User: The target is a HIT family protein from Propionibacteriaceae, and the binder is an 84-residue minibinder.
Target sequence: MSCVFCSIAEGGIPADVVARDQTGLAFLDLHPKQPGHTLVIPREHVRDLGDGAAAFARIAPLVTSTVARLKAKLGASGIKLVVNSGAEAGQEVFHLHVHLVPFYGQSEKPADREAVVGLLCGDA
Starting binder: SKKAIEKQKKIYNEIMEFLENPENVKKVAKSLGKEKGKKFLEVHKEFVKLKEKVEKNEAFDEKEQAIMYTAEMNVRRFIRRQAQ

Here is the predicted structure of the unmutated complex.
Amino acid sequence: MSCVFCSIAEGGIPADVVARDQTGLAFLDLHPKQPGHTLVIPREHVRDLGDGAAAFARIAPLVTSTVARLKAKLGASGIKLVVNSGAEAGQEVFHLHVHLVPFYGQSEKPADREAVVGLLCGDA
Amino acid sequence: SKKAIEKQKKIYNEIMEFLENPENVKKVAKSLGKEKGKKFLEVHKEFVKLKEKVEKNEAFDEKEQAIMYTAEMNVRRFIRRQAQ
Repeated sequence: MSCVFCSIAEGGIPADVVARDQTGLAFLDLHPKQPGHTLVIPREHVRDLGDGAAAFARIAPLVTSTVARLKAKLGASGIKLVVNSGAEAGQEVFHLHVHLVPFYGQSEKPADREAVVGLLCGDA
Repeated sequence: SKKAIEKQKKIYNEIMEFLENPENVKKVAKSLGKEKGKKFLEVHKEFVKLKEKVEKNEAFDEKEQAIMYTAEMNVRRFIRRQAQ
């Protein structure tokens, strides 16, 4: 299988998983813009938002529950949702993914990835 | 994009610096257990081949993205766990 996000969803490539259900998987971005930057993907391979309306709708509960988890566990005060649809918009992996980017305002951020993993993923 | 290519090159070089030491390759493979370690050794072999595209500032295709991601994830996870 050549799609990296399909492989992550199937368990073929390791990821720091934040949440999952029948529709999709939420896992930490390897290159976070803020501590806790998370990607939410459908398990189903759809290339982008334009091809993936049904899959996008199906993962919406996972997106919202993951937003709540990031706020509760990391102390984030806001979460920015970004979908880059198409190469011109900066899409580099052609499997639909929703970026959840935490913002902390005046609150203290997690210090590093290890702290984030400990708070969200249950791994030691 | 040009920014994405520059980021790709920086990350590749960082991970390759760690993996160019054969003892580190062996340690990562061992830490993953027999089956996942065997897969990692195959991934490492393909990861080394990516150097040509990195030096040419070329974008990775889907298979190459998977190789790059897998190598990086396993290395970073290994280093993080050694610190615990």
Both the structures and the changes in binding discussed here are a computational model's predictions; none of it was observed in an experiment. The first variant has two mutations: arginine in place of Lys7 on helix 1, and glutamine in place of Glu72 on helix 4. Lys7 lies against the target's His31. Glu72 touches the target's Leu30 and His31 and hydrogen-bonds to His31. What does the pair do to the interaction with the target?

Model: It is predicted to loosen the interaction by a large margin, so the starting design remains the running best. The model no longer places either residue reliably. Arginine keeps lysine's positive charge, whereas glutamine gives up glutamate's negative one, so the loss of charge beside His31 may matter more. The pair alone can't prove that.

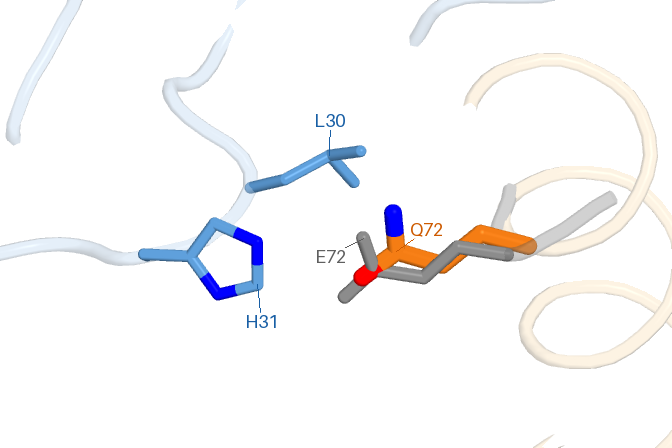
Glutamine in place of Glu72, with the target's Leu30 and His31; the old side chain is gray, the new one orange and the target's residues blue. Dashes in these pictures mark polar contacts in a single prediction; the text counts only contacts that most of the models share.

User: Next, histidine in place of Ala4 on helix 1, together with tryptophan in place of Gln65 on helix 4. Ala4 only just reaches the target's Glu92, while Gln65's side chain hydrogen-bonds to that residue's backbone. Would you keep this variant or drop it?

Model: Drop it; binding is expected to suffer. His4 does gain a hydrogen bond to Glu92, but Trp65 finds no lasting contact, and neighboring Ala66 loses its touch on the target's Val4. Tryptophan is bulky and can't easily replace glutamine's polar bond, which may be the problem, though the two mutations aren't separated.

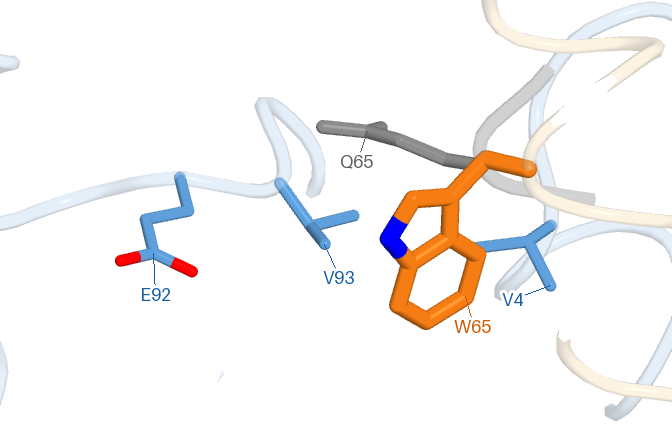
Tryptophan in place of Gln65, with the target's Val4, Glu92 and Val93.

User: Now two on helix 4: arginine in place of Lys63, and methionine in place of Arg80. Lys63 is barely in reach of the target's Ser2. Arg80 forms a salt bridge with the target's Asp16, but also sits near Arg113, a like charge. Is the variant likely to make the binder stickier toward the target?

Model: No, likely less sticky. Met80 rests on the target's Glu114 and the salt bridge is gone, while Arg63 reaches the target's Met1. A few new contacts appear nearby, including a hydrogen bond from Gln84 to Glu114, yet the prediction still falls. An uncharged side chain can't pair with Asp16, a plausible cause if position 80 is the one responsible.

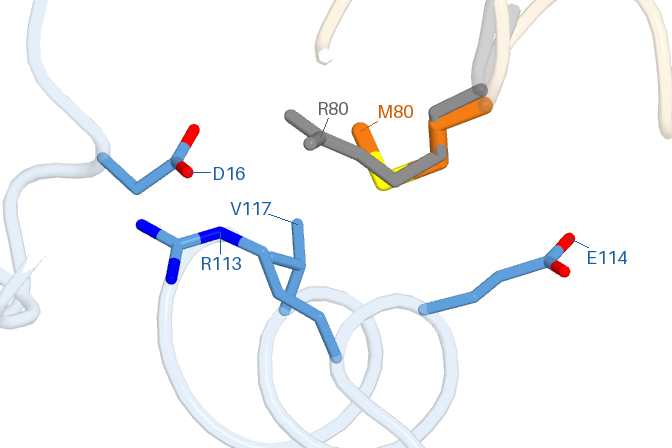
Methionine in place of Arg80, with the target's Asp16, Arg113, Glu114 and Val117.

User: Histidine in place of Lys39 on helix 3, plus glutamine in place of Ala66 on helix 4. Lys39 hovers near the target's Gly12, and Ala66 sits against Val4. Helps, hurts, or neutral?

Model: Hurts, by the model's estimate. That is surprising from the contacts alone: Gln66 gains hydrogen bonds to Ser7 and to the backbone of Ser2 and Cys3, and also touches Val4 and Ile13. Against that, His39 has no stable contact and Gln65 loses its bond to Glu92's backbone. The larger, polar glutamine may disturb its surroundings, but the contacts don't settle it.

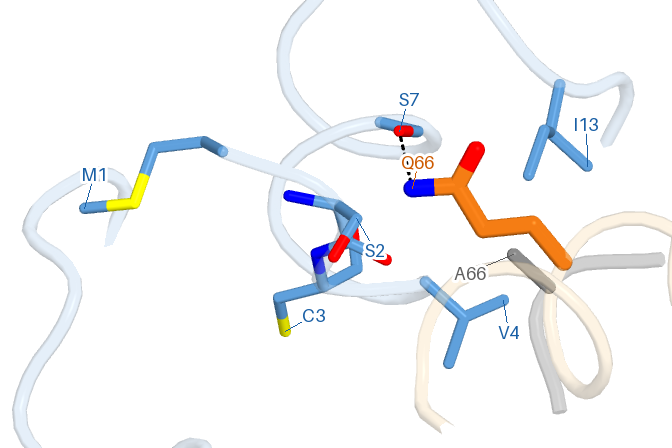
Glutamine in place of Ala66, with the target's Met1, Ser2, Cys3, Val4, Ser7 and Ile13.

User: A single mutation, then: arginine in place of Tyr69, in the middle of helix 4. The tyrosine lies among the target's Val4, Ile8, Ile13 and Leu30. Does the binder bind the target better with it?

Model: No, worse, according to the prediction. Arg69 still touches Ile8, Ile13 and Leu30 but leaves Val4, and the nearby contacts of Gln65 and Ala66 disappear too. A charged side chain is probably a poor match for such a greasy pocket.

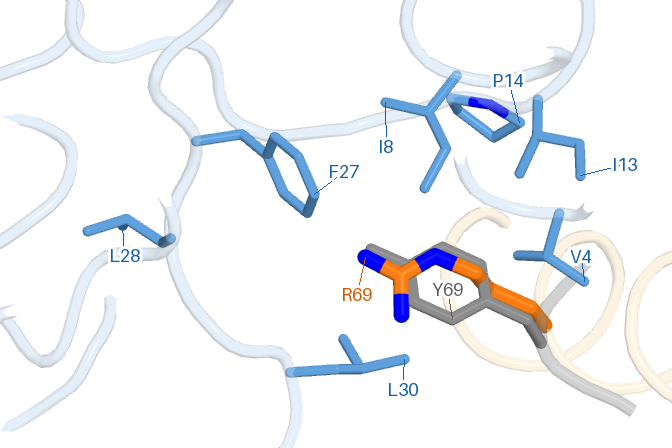
Arginine in place of Tyr69, with the target's Val4, Ile8, Ile13, Pro14, Phe27, Leu28 and Leu30.

User: Phenylalanine in place of Arg80, near the end of helix 4. In the running best, still the starting design, that arginine pairs with the target's Asp16 and sits close to Arg113. I only have budget for variants that improve binding. Does this one qualify?

Model: It doesn't; predicted binding goes down. Phe80 lies against Glu114, and the salt bridge to Asp16 is lost. As with methionine at this position, the likely reason is that an uncharged side chain can't satisfy the acidic residues here, and this time no other mutation clouds the picture.

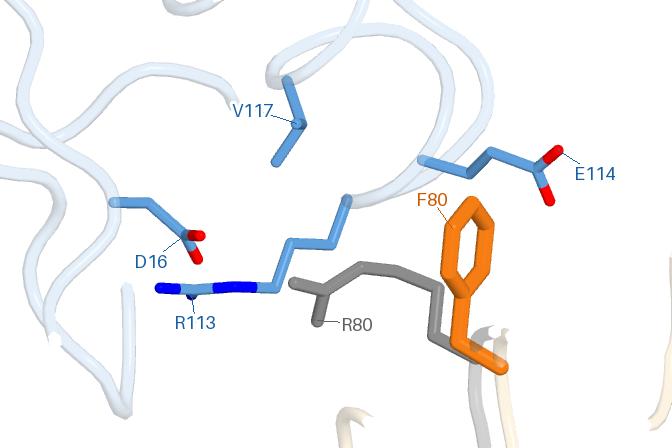
Phenylalanine in place of Arg80, with the target's Asp16, Arg113, Glu114 and Val117.

User: Back to position 69, with lysine in place of Tyr69. The tyrosine's neighbors are still Val4, Ile8, Ile13 and Leu30 of the target. What does lysine do to the interaction?

Model: It loosens it severely, the model predicts, and the binder can no longer be placed with confidence. Lysine, like arginine, brings a positive charge to a hydrophobic site and lacks tyrosine's aromatic ring, which probably explains the loss.

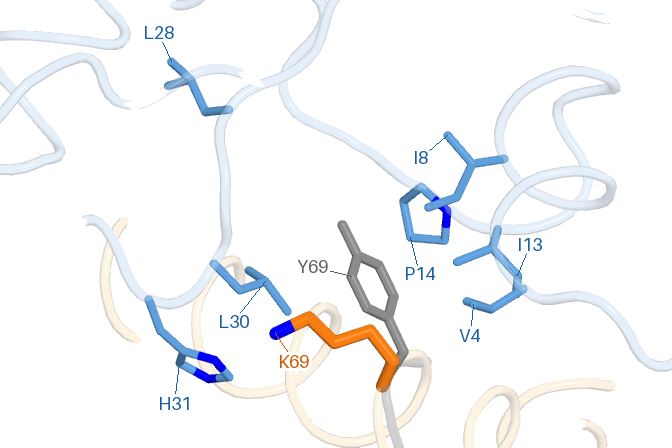
Lysine in place of Tyr69, laid onto the earlier design's pose, with the target's Val4, Ile8, Ile13, Pro14, Leu28, Leu30 and His31.

User: Arginine in place of Lys7 again, this time with valine in place of Ala66. Lys7 rests on the target's His31, Ala66 on Val4. Keep the variant or drop it?

Model: Either way; binding isn't expected to shift, so the running best stays as it is. Arg7 only just reaches His31, while Val66 keeps the contact with Val4. Both swaps are conservative, one in charge and the other in its nonpolar character, which may be why little changes. It also suggests that arginine at position 7 wasn't the main trouble in the first variant.

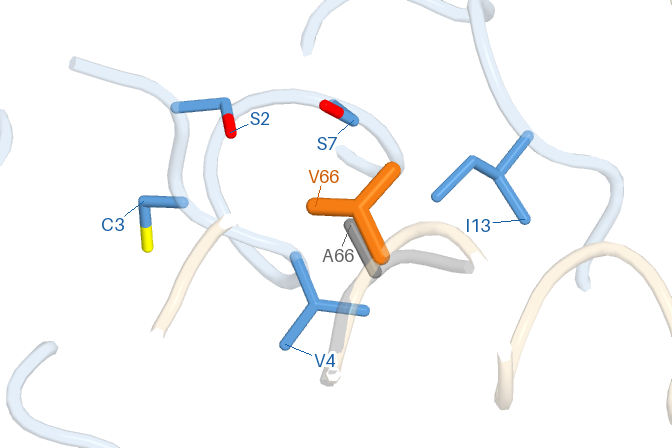
Valine in place of Ala66, with the target's Ser2, Cys3, Val4, Ser7 and Ile13.

User: Tryptophan in place of Tyr69, the residue set among Val4, Ile8, Ile13 and Leu30. Is that likely to make the binder stickier?

Model: Yes, likely much stickier, and Trp69 joins the running best. It keeps all four of tyrosine's contacts, adds the target's Phe27, and hydrogen-bonds through its side chain to the backbone of Pro14. The larger aromatic surface probably fills this hydrophobic site more fully.

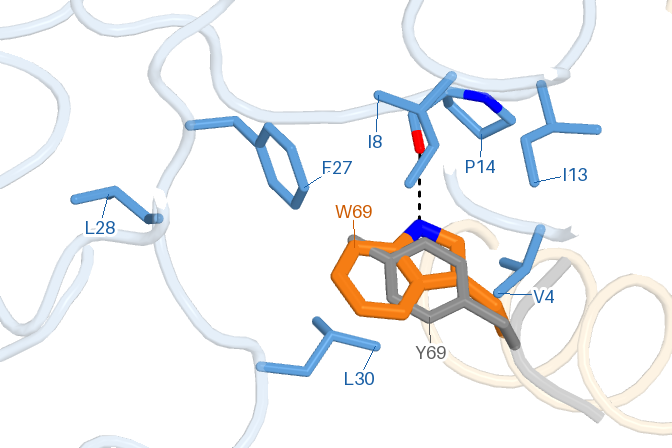
Tryptophan in place of Tyr69, with the target's Val4, Ile8, Ile13, Pro14, Phe27, Leu28 and Leu30.

User: On top of Trp69, two more on helix 4: proline in place of Thr70, and tyrosine in place of Met73. Thr70 is just within reach of the target's Ile13 and Pro14. Met73 covers Pro14, Ala15, Asp16 and Leu30. Rate the pair: helps, hurts, or neutral?

Model: Helps, the model predicts, so both mutations are carried forward. Tyr73 keeps methionine's contacts and adds a hydrogen bond to Asp16; Pro70 sits on Ile13. Elsewhere, Arg81 gains a salt bridge with Glu114 while Arg77 loses its bonds to Asp16 and Ala15's backbone. Tyrosine offers both a ring and a polar group, a likely advantage, but the pair doesn't show what proline contributes.

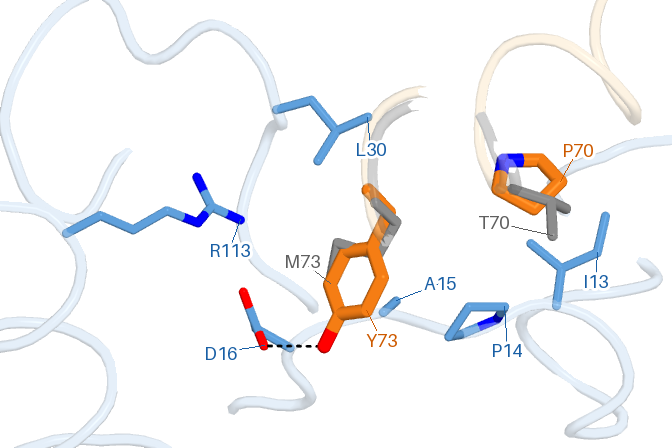
Tyrosine in place of Met73 and proline in place of Thr70, with the target's Ile13, Pro14, Ala15, Asp16, Leu30 and Arg113.

User: With Trp69, Pro70 and Tyr73 in the running best, consider methionine in place of Lys63 on helix 4. The lysine has no stable contact with the target. Does the binder bind better?

Model: No, about the same, by prediction. Met63 has no stable contact either, so there is little here to gain or lose.

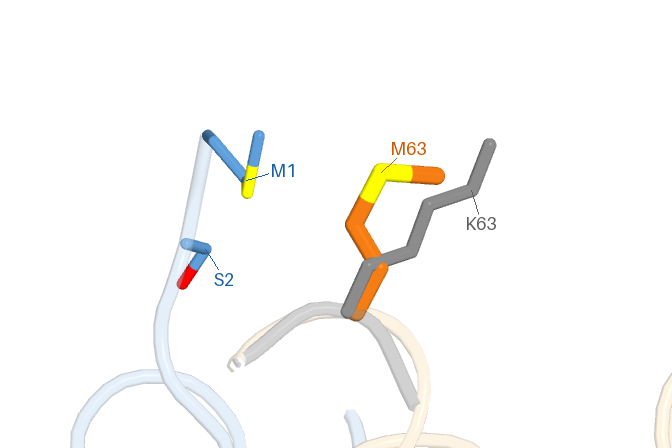
Methionine in place of Lys63, with the target's Met1 and Ser2.

User: Leucine in place of Tyr73. The tyrosine touches Pro14, Ala15, Asp16 and Leu30 of the target and hydrogen-bonds to Asp16. Does it qualify for my budget?

Model: It doesn't; binding is predicted to go down. Leu73 keeps only Pro14 and Leu30. Arg77 regains a salt bridge with Asp16, but Arg81 loses its own with Glu114. Leucine is greasy enough for part of the site, yet has no polar group for Asp16, which probably costs it.

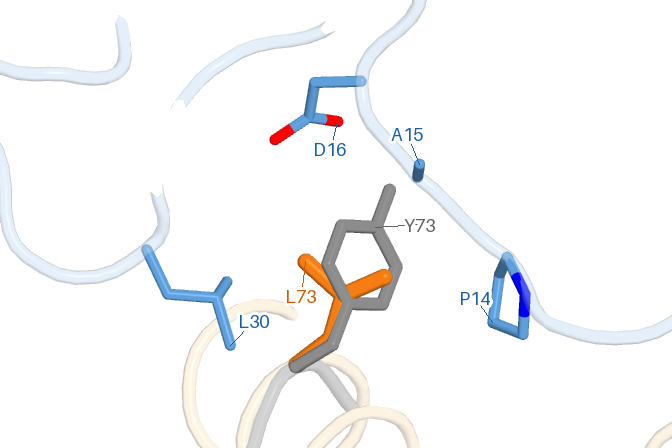
Leucine in place of Tyr73, with the target's Pro14, Ala15, Asp16 and Leu30.

User: Leucine in place of Trp69, then. The tryptophan touches Val4, Phe5, Ile8, Ile13, Phe27 and Leu30, and bonds to Pro14's backbone. What does the swap do to the interaction?

Model: It is expected to loosen it greatly, leaving no trustworthy placement of the binder. Leucine is hydrophobic but smaller, and has neither an aromatic ring nor a polar group, so greasiness alone is probably not enough here.

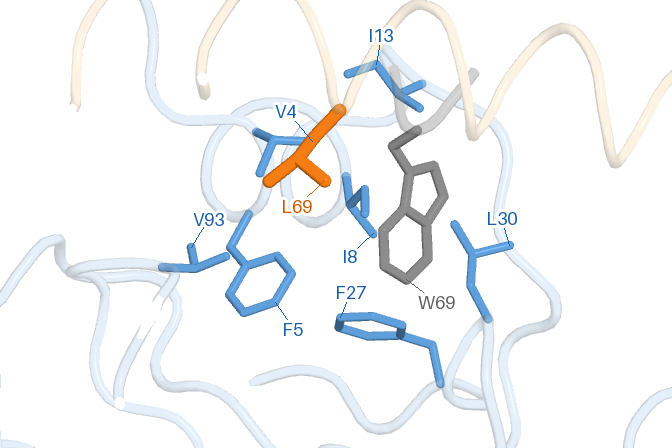
Leucine in place of Trp69, with the target's Val4, Phe5, Ile8, Ile13, Phe27, Leu30 and Val93.

User: Two on helix 4: proline in place of Glu62 and serine in place of Glu72. Glu62 lies at the edge of the target's Cys3, His45 and Phe94. Glu72 touches Leu30 and hydrogen-bonds to His31. Keep or drop?

Model: Drop it; predicted binding suffers badly, and the pose is no longer dependable. Serine is short and uncharged, so it probably can't do glutamate's job beside His31. Proline can also disrupt a helix, and this variant doesn't separate the two effects.

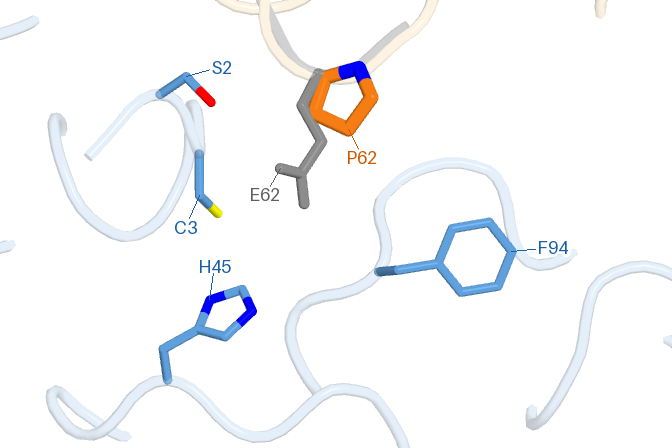
Proline in place of Glu62, laid onto the earlier design's pose, with the target's Ser2, Cys3, His45 and Phe94.

User: Aspartate in place of Ile11 on helix 1, with asparagine in place of Lys39 on helix 3. Ile11 rests on His31, and Lys39's side chain hydrogen-bonds to Gly12's backbone. Likely stickier?

Model: No, likely unchanged. Asp11 stays against His31 and adds a hydrogen bond to it, while Asn39 loses the bond to Gly12. Glu62 also picks up a hydrogen bond to Ser2. The gains and the loss may roughly cancel.

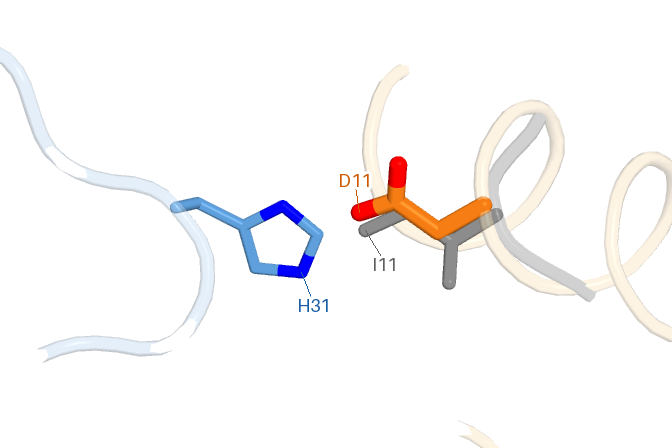
Aspartate in place of Ile11, with the target's His31.

User: Arginine in place of Lys63, now by itself. The lysine still makes no stable contact. Helps, hurts, or neutral?

Model: Neutral, as modelled. Arg63 reaches the target's Met1, but the charge is the same and the extra contact seems to add little.

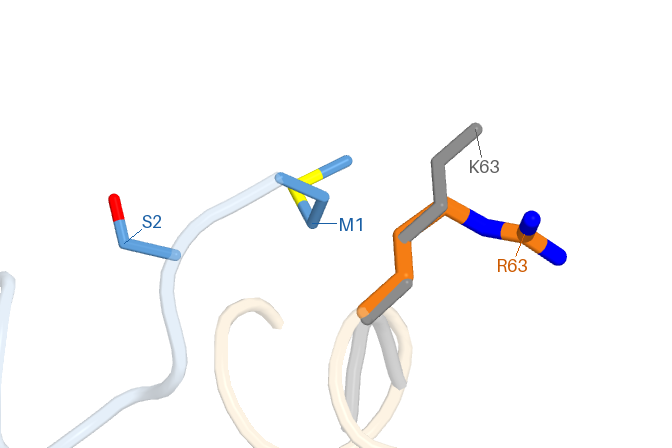
Arginine in place of Lys63, with the target's Met1 and Ser2.

User: Lysine in place of Glu72, which touches Leu30 and hydrogen-bonds to His31. Does the binder bind the target better?

Model: No, far worse, the model predicts, with no reliable placement left. This mutation stands alone, so the loss belongs to position 72. Reversing the charge beside His31 is the likely cause.

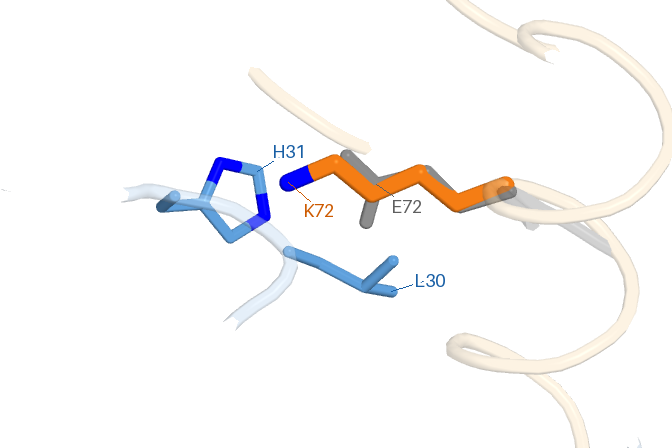
Lysine in place of Glu72, laid onto the earlier design's pose, with the target's Leu30 and His31.

User: Glutamine in place of Glu62, which sits loosely near Cys3, His45 and Phe94. Does it qualify?

Model: It doesn't; predicted binding is flat. Gln62 touches Ser2 and Cys3 and hydrogen-bonds to Met1's backbone, but these contacts at the edge seem to add little. The charge at position 62 appears dispensable.

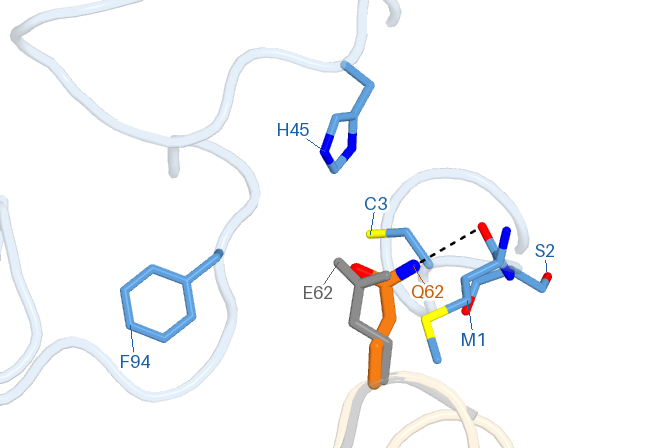
Glutamine in place of Glu62, with the target's Met1, Ser2, Cys3, His45 and Phe94.

User: Which design is the overall best?

Model: The one carrying Trp69, Pro70 and Tyr73, predicted to bind far better than the starting design.
Final binder: SKKAIEKQKKIYNEIMEFLENPENVKKVAKSLGKEKGKKFLEVHKEFVKLKEKVEKNEAFDEKEQAIMWPAEYNVRRFIRRQAQ

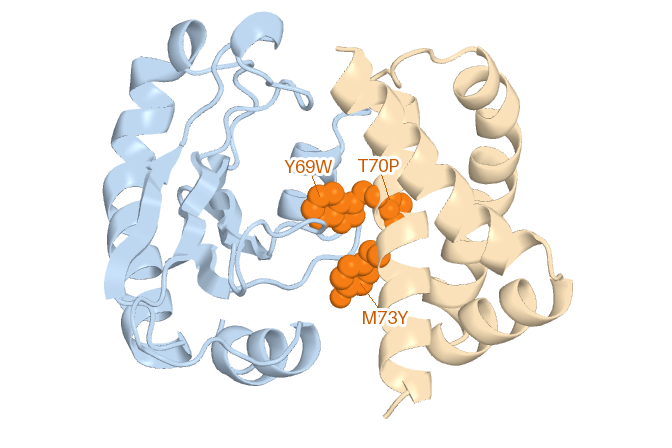
The whole final complex, with the target pale blue, the binder pale orange, and the side chains that differ from the start shown as orange spheres.

User: So what does this target want from a binder?

Model: The predictions favor a helix 4 that carries most of the interface. Position 69 wants a large aromatic side chain, tryptophan above tyrosine, to fill the site formed by Val4, Phe5, Ile8, Ile13, Phe27 and Leu30. Avoid lysine and arginine there, and don't count on leucine.

Position 73 favors tyrosine, which can cover Pro14 and Leu30 while bonding to Asp16; leucine does only the first. Proline at 70 came in with Tyr73, so its own value is unknown.

Position 72 should stay glutamate, facing His31. Lysine alone is predicted to be ruinous, and glutamine and serine each appeared in variants that failed badly, though with company. At position 80, keep arginine near the acidic Asp16 and Glu114: phenylalanine alone weakens the prediction, and methionine did so alongside another mutation.

Keep position 66 small and nonpolar, since valine is tolerated while glutamine came with a loss, again in a pair. Gln65 is worth leaving in place for its bond to Glu92's backbone, though tryptophan there was never tested alone. Positions 62 and 63 tolerate change, apart from the untested risk of proline at 62, so they are poor places to look for large gains.